Target: DUF2914 domain-containing protein from Nautiliaceae

Target sequence: MKKILLLCFTLITLFGYDVKEFVTCKDVQNLTPVEITDKFTTADKKVYAFAYFTNIEENSLIDFIWEKEVNGIWKLYADIQLPIFAGVRWRTYSNITIRPFFTGKWRVSIVEGNDTIDTKEFYITEANETK

Starting nanobody, the first parent (residues numbered sequentially): QVQLQESGGGLVQAGGSLRLSCAASGSSISTYINGWYRQAPGKEREFVAAINTGGSTIYADSVKGRFTISRDNAKNTVYLQMNSLKPEDTAVYYCAVSHPEGGNFAYWGQGTQVTVSS

The predicted pose of the binder on its target:
Amino acid sequence: MKKILLLCFTLITLFGYDVKEFVTCKDVQNLTPVEITDKFTTADKKVYAFAYFTNIEENSLIDFIWEKEVNGIWKLYADIQLPIFAGVRWRTYSNITIRPFFTGKWRVSIVEGNDTIDTKEFYITEANETK
Amino acid sequence: QVQLQESGGGLVQAGGSLRLSCAASGSSISTYINGWYRQAPGKEREFVAAINTGGSTIYADSVKGRFTISRDNAKNTVYLQMNSLKPEDTAVYYCAVSHPEGGNFAYWGQGTQVTVSS
Repeated sequence: MKKILLLCFTLITLFGYDVKEFVTCKDVQNLTPVEITDKFTTADKKVYAFAYFTNIEENSLIDFIWEKEVNGIWKLYADIQLPIFAGVRWRTYSNITIRPFFTGKWRVSIVEGNDTIDTKEFYITEANETK
Repeated sequence: QVQLQESGGGLVQAGGSLRLSCAASGSSISTYINGWYRQAPGKEREFVAAINTGGSTIYADSVKGRFTISRDNAKNTVYLQMNSLKPEDTAVYYCAVSHPEGGNFAYWGQGTQVTVSS
């Protein structure tokens, strides 16, 4: 127990903040993720990635890296840079607009510099229309 | 709905200075995180600077020590003072605003061109 807690504290110290939550969802309202899921359809308008940082020691710049798997290779779609201000907590998010050819396997990562902090995979499928 | 309009761009020699302004209407900038981004031809939009409601600032490493973000709440205007300009600073500069407690930059200006000649 104590050794696990010490390891987590050491990782927190390395990045200068805790990542309390990192999820994909259908919307963000009042800085709160709505409908947390890793499964989307082309009828959904956007994919949101929500990140909740705590105990932020210094102002930092974070990238949200959005990638689509194409023929077994991760292809960069977007690199969205967002500031994180020092303090007790900071909630931020990025999104992509779903287009018809976006079906497939995706991932979004939070990155500082060359260090990947966390990654979430998600899927976009074609919307089913009821006959 | 907040609307943002940039001004102050133009052509300047390397080593020179420019001051960009971002005039806001429809809402007070004091209730937002204010930021500047830039986009050079053929490149992705990149972060330049941000200022929170308490006046704390964040800068991209490439502009630290040369650029200063500030705001005048009475004029509802955000500024970017750009000193020691380099050809690599050539881009369209956009101002944007985000929720004061975090979130995403949801409202953007139309952009102003800055061109730095060598």

No binding was measured for anything described here: the structures and the effects of every replacement are computed predictions.

## Design 1: I33W/I58M

I33W in CDR1 and I58M in CDR2 were made together, and the pair is predicted to destabilize the complex strongly. The starting design remained the parent.

In the parent, binder I33 lay against target F85 and W90, while I58 touched target N59, P83 and F85. W33 added P83, and M58 added S60 and I84. Elsewhere, the Y37 side chain lost its H-bond to the backbone of target Q81, A50 left P83, and the T57 backbone lost its H-bond to N59. The larger tryptophan may have crowded the interface, though the pair can't be separated.

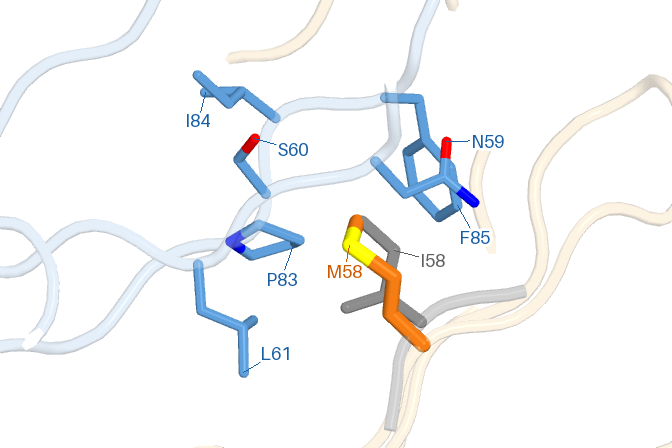
I58M in CDR2, with the old side chain gray, the new one orange and target residues N59, S60, L61, P83, I84 and F85 blue. Each close-up shows one of several predicted models, with close polar atoms joined by dashes; the text counts only contacts that most of the models share.

## Design 2: I33R/I58S

The same two positions received I33R and I58S. Predicted affinity is far lower, so the parent was unchanged.

R33 still touched target F85 and W90, but S58 kept only F85, giving up N59 and P83. Binder A50 also lost P83, and F105 in CDR3 lost L82 and P83. A likely reason is polarity: a charged arginine and a small polar serine are poor substitutes for isoleucines resting on largely nonpolar residues.

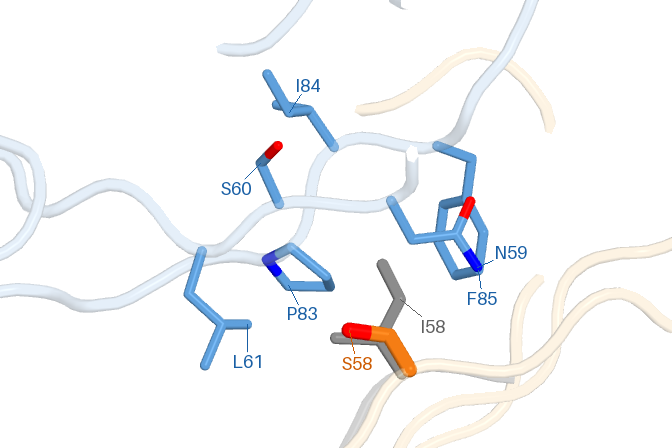
I58S in CDR2, shown with target residues N59, S60, L61, P83, I84 and F85.

## Design 3: S56Q/I58D

With S56Q and I58D, both in CDR2, the complex is predicted to bind much more weakly. The parent stood.

The S56 side chain had H-bonded to target N59 and touched F85. Q56 kept F85 but exchanged the N59 bond for one to the backbone of A86. D58 held N59 and P83 and lost F85. A negative charge beside nonpolar P83 probably costs more than isoleucine did, but the share owed to Q56 is unknown.

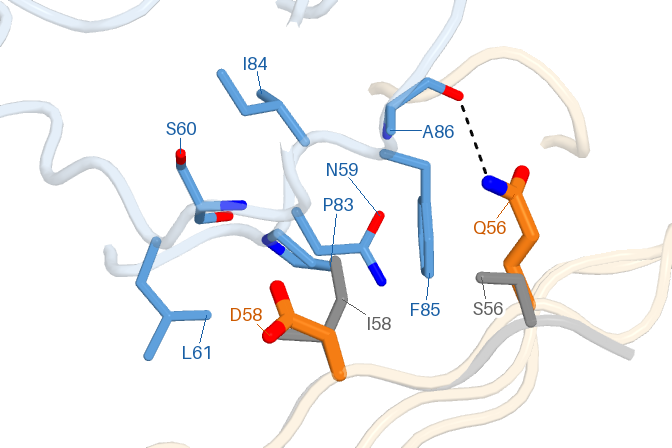
S56Q and I58D in CDR2, shown with target residues N59, S60, L61, P83, I84, F85 and A86.

## Design 4: N104P

N104P, a single replacement in CDR3, is predicted to stabilize the complex. It became the new parent.

N104 had rested on target Y93, and P104 did the same. The only other change was that binder S56 no longer touched F85. The contacts therefore don't show where the gain arises; proline's rigidity may help hold the loop in a suitable shape.

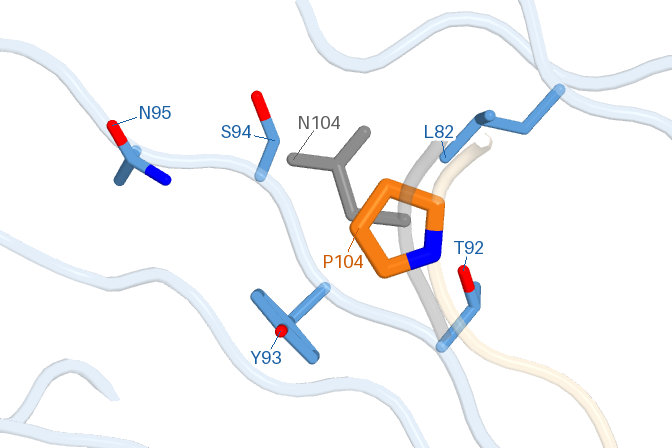
N104P in CDR3, shown with target residues L82, T92, Y93, S94 and N95.

## Design 5: G103M/F105Y

G103M and F105Y flank P104 in CDR3. Together they are predicted to weaken binding, and the N104P design remained the parent.

M103 kept the backbone-to-backbone H-bond with target R91, added a backbone H-bond to T92, and touched P83 and W90. Y105, however, had no steady contact in place of F105's packing on L82 and P83. Y37 and F47 also lost their H-bonds to Q81. Tyrosine's added polar group may suit this nonpolar patch less well, but neither replacement was isolated.

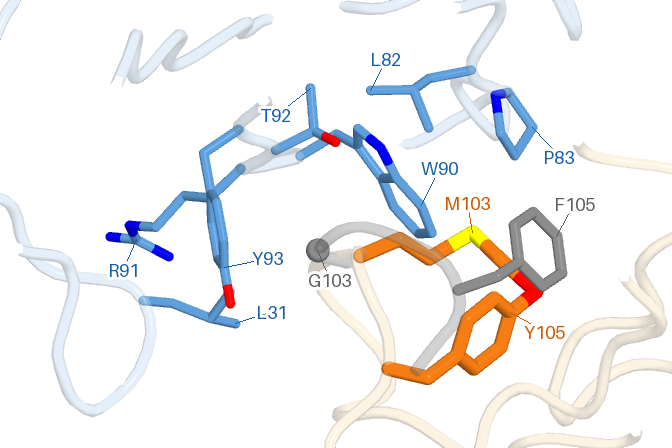
G103M and F105Y in CDR3, shown with target residues L31, L82, P83, W90, R91, T92 and Y93.

## Design 6: A50L/F105W

A50L in CDR2 was combined with F105W in CDR3. The result is a predicted loss, and the parent was kept.

A50 had touched target P83; L50 reached both P83 and F85. W105 held neither of F105's partners, L82 and P83. Binder D61 gained a side-chain H-bond to Q81, while Y37 and F47 lost theirs to the same residue. Extra bulk at one or both positions may have disturbed the fit.

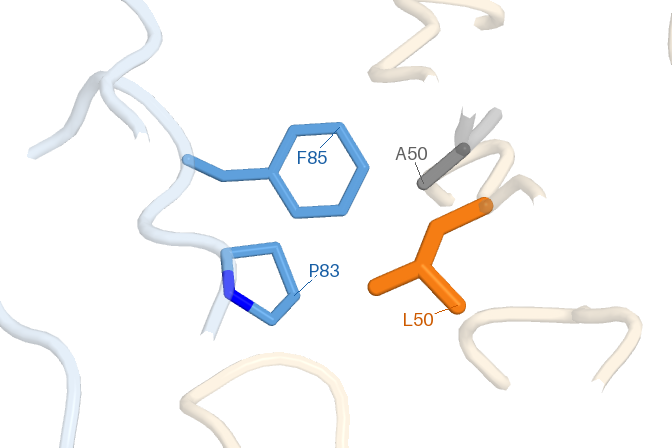
A50L in CDR2, shown with target residues P83 and F85.

## Design 7: F105V

F105V tested this CDR3 position alone. It is predicted to destabilize the complex strongly, leaving the parent in place.

V105 lost the contacts with target L82 and P83. The H-bonds from Y37 and F47 to Q81 disappeared as well, despite new contacts from S56 to F85 and from E101 to R89, and a backbone bond between E101 and R91. Valine is probably too small to fill phenylalanine's place.

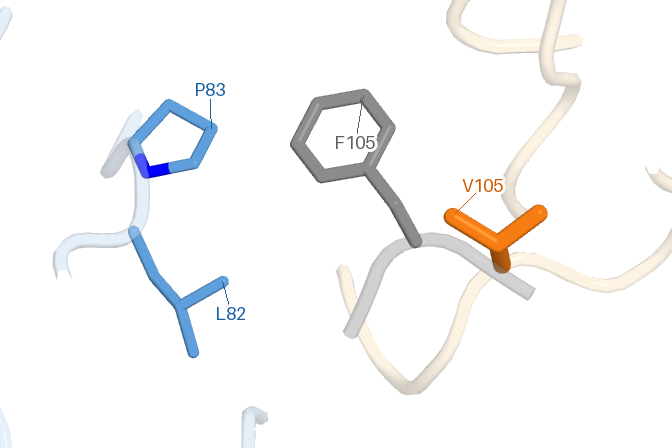
F105V in CDR3, shown with target residues L82 and P83.

## Design 8: A50P

A50P, again in CDR2, is predicted to bind more weakly than the parent, which was retained.

P50 touched target F85 as well as P83, and binder I58 gained L61. Against this, Y37 and F47 lost their H-bonds to Q81, and F105 lost P83. More contact at position 50 did not bring a gain; proline's rigidity or added size may have disturbed the neighboring contacts.

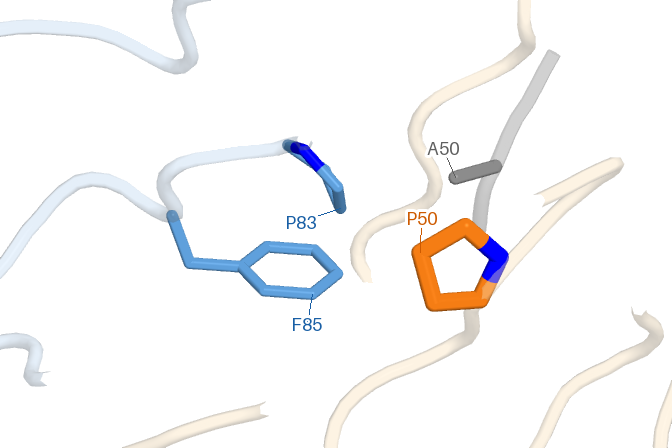
A50P in CDR2, shown with target residues P83 and F85.

## Design 9: F105M

For F105M, predicted affinity is about the same as the parent's. It was not carried forward.

M105 had no steady contact where F105 had touched target L82 and P83, yet no other contact was recorded as lost. The loss of phenylalanine's own contacts therefore cannot by itself explain the large drop with valine. Methionine, longer than valine and still nonpolar, may be a workable stand-in.

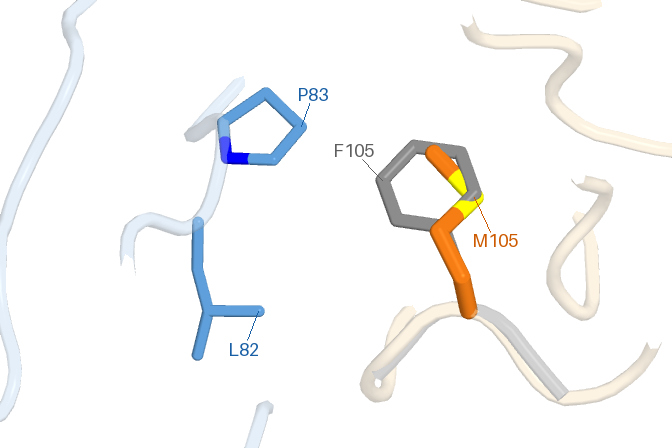
F105M in CDR3, shown with target residues L82 and P83.

## Design 10: P100V

P100V in CDR3 is predicted to leave affinity essentially unchanged, and the parent stayed as it was.

Both P100 and V100 made only marginal contact with target W90. With so little interaction at stake, a near-neutral result is unsurprising.

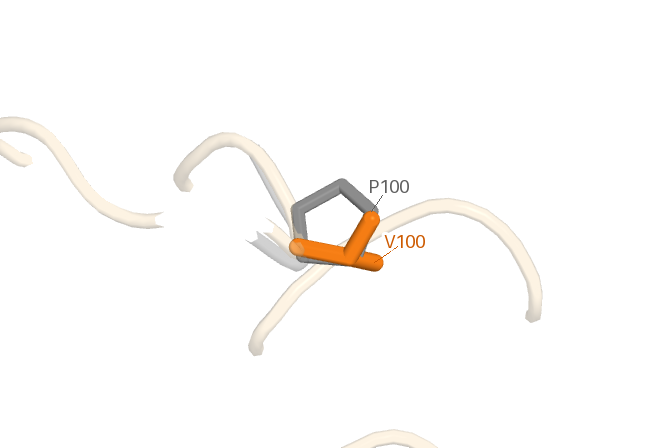
P100V in CDR3, with no target residue close enough to be drawn.

## Design 11: P104W

P104W revisited the position changed in the parent. Predicted affinity is lower, and P104 was kept.

W104 still lay against target Y93, and binder S56 regained F85. An aromatic side chain beside an aromatic target residue might look attractive, but the contacts show no benefit from it here. Tryptophan's bulk, or the loss of proline's rigidity, may be the cost.

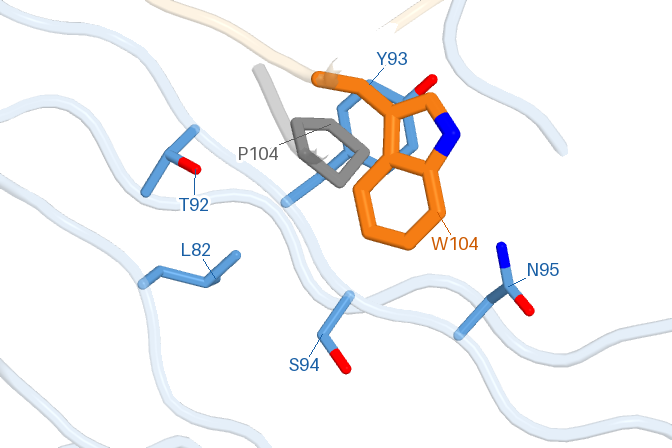
P104W in CDR3, shown with target residues L82, T92, Y93, S94 and N95.

## Design 12: G103Y/P104D

The adjacent CDR3 replacements G103Y and P104D are together predicted to bind far more weakly. The parent was unchanged.

Y103 gained target L31 and Y93 while keeping the backbone bond with R91. D104 kept Y93, but the F47 backbone lost its H-bond to Q81. The large side chain at 103 may not fit well, and D104 gives up proline's rigidity; their separate effects are unknown.

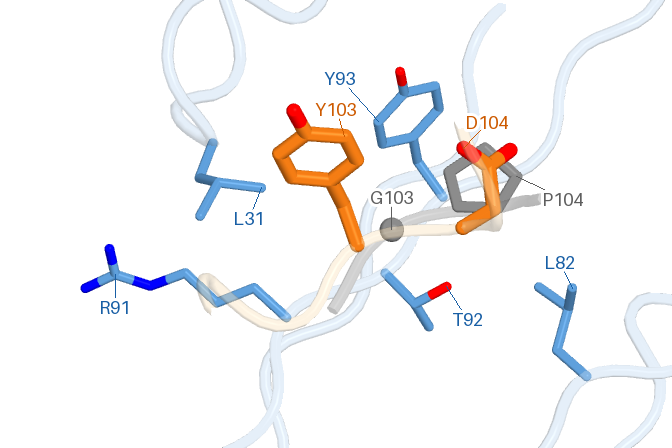
G103Y and P104D in CDR3, shown with target residues L31, L82, R91, T92 and Y93.

## Design 13: G103D

G103D, tested alone in CDR3, is predicted to destabilize the complex. The parent was retained.

The backbone-to-backbone H-bond between G103 and target R91 was lost. D103 instead touched L31, and S56 regained F85. A charged side chain against nonpolar L31 is probably a poor exchange for that bond.

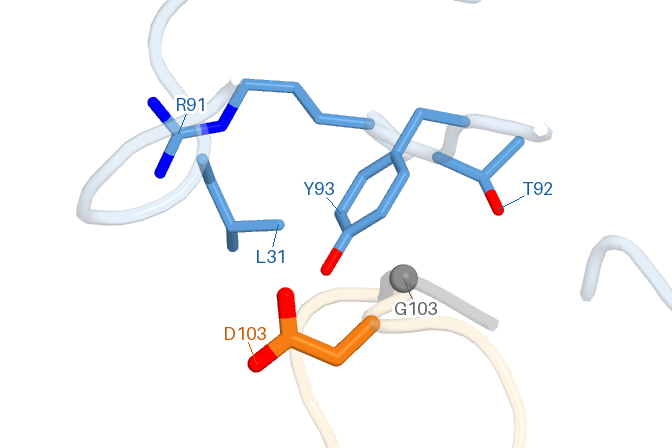
G103D in CDR3, shown with target residues L31, R91, T92 and Y93.

## Design 14: S56G/F105Q

S56G in CDR2 and F105Q in CDR3 gave a large predicted loss. Neither was carried forward.

G56 lacked the side chain that had H-bonded to target N59, and Q105 made no steady contact in place of L82 and P83. D61 gained backbone and side-chain H-bonds to Q81, while Y37 and F47 lost theirs. Removing a polar partner at 56 and placing a polar group at 105 both plausibly hurt.

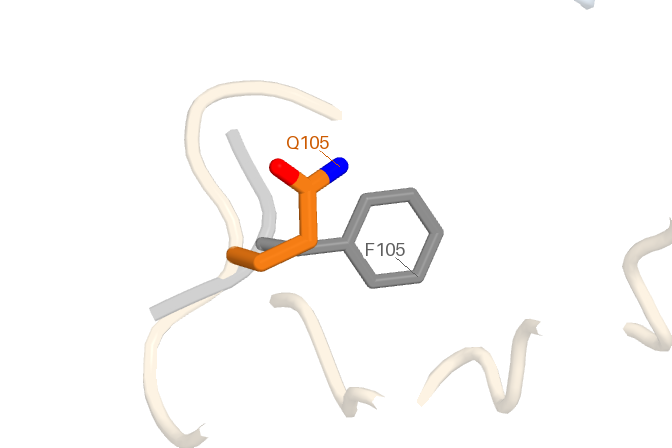
F105Q in CDR3, with the old binder laid onto the new pose and no target residue close enough to be drawn.

## Design 15: G103R/F105I

G103R and F105I, both in CDR3, are predicted to weaken binding greatly. The parent remained in place.

R103 touched target L82 and T92 and kept the backbone bond with R91, but I105 lost F105's contacts with L82 and P83. The Q81 H-bonds from Y37 and F47 went too. Placing a positive charge near positively charged R91 may have contributed.

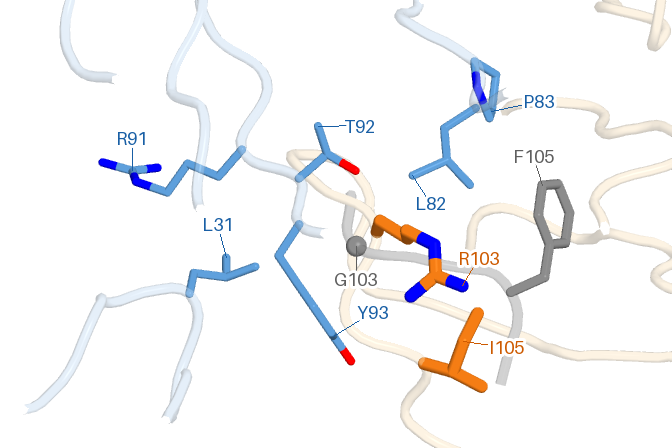
G103R and F105I in CDR3, shown with target residues L31, L82, P83, R91, T92 and Y93.

## Design 16: T57Y/I58L

T57Y and I58L, neighbors in CDR2, are together predicted to bind more tightly. This design became the parent.

Y57 kept the backbone H-bond to target N59, with no side-chain contact recorded. L58 held N59 and P83, gained S60 and L61, and gave up F85. Leucine keeps position 58 nonpolar, which probably suits P83 and L61, but the gain can't be assigned to either replacement alone.

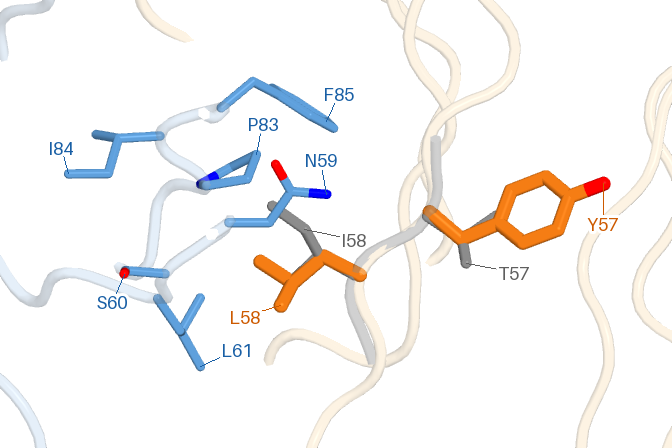
T57Y and I58L in CDR2, shown with target residues N59, S60, L61, P83, I84 and F85.

## Best design

The best design carries N104P, T57Y and I58L, and has higher predicted affinity than the starting nanobody.

Final sequence: QVQLQESGGGLVQAGGSLRLSCAASGSSISTYINGWYRQAPGKEREFVAAINTGGSYLYADSVKGRFTISRDNAKNTVYLQMNSLKPEDTAVYYCAVSHPEGGPFAYWGQGTQVTVSS

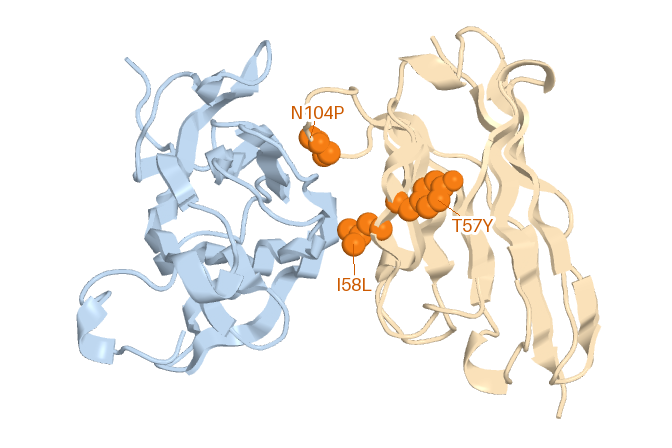
The whole complex, with the target pale blue, the binder pale orange and the side chains that differ from the start as orange spheres.

## What this target wants from a binder

The predictions favor a nonpolar binder surface over target L61, L82, P83, F85 and W90, framed by H-bonds to N59, Q81 and R91.

- **Position 58** favors a nonpolar side chain: leucine appeared in a gain, while serine and aspartate appeared in large losses. Methionine also appeared in one, so being nonpolar may not be enough. All of these were paired changes.Position 33 is best left as isoleucine, since tryptophan and arginine both came with large losses, though never alone. At position 50, small alanine is favored: proline alone was worse, and leucine was worse alongside F105W.

Position 105 favors phenylalanine, with methionine about equal. Valine alone was far worse, and tyrosine, tryptophan, glutamine and isoleucine all appeared in losing pairs. Glycine is favored at 103: aspartate alone was worse, and methionine, tyrosine and arginine fared no better in pairs. Proline is favored at 104 over asparagine and tryptophan, with aspartate doubtful because it was tested only alongside G103Y.

Serine at 56 offers an H-bond to N59, and both designs that replaced it lost heavily, again in pairs. The H-bonds from Y37 and F47 to Q81 also deserve protection: every design that lost both was predicted to be worse. What to avoid is charge or extra bulk placed in this surface merely to add contacts, because several designs gained contacts and still lost predicted affinity.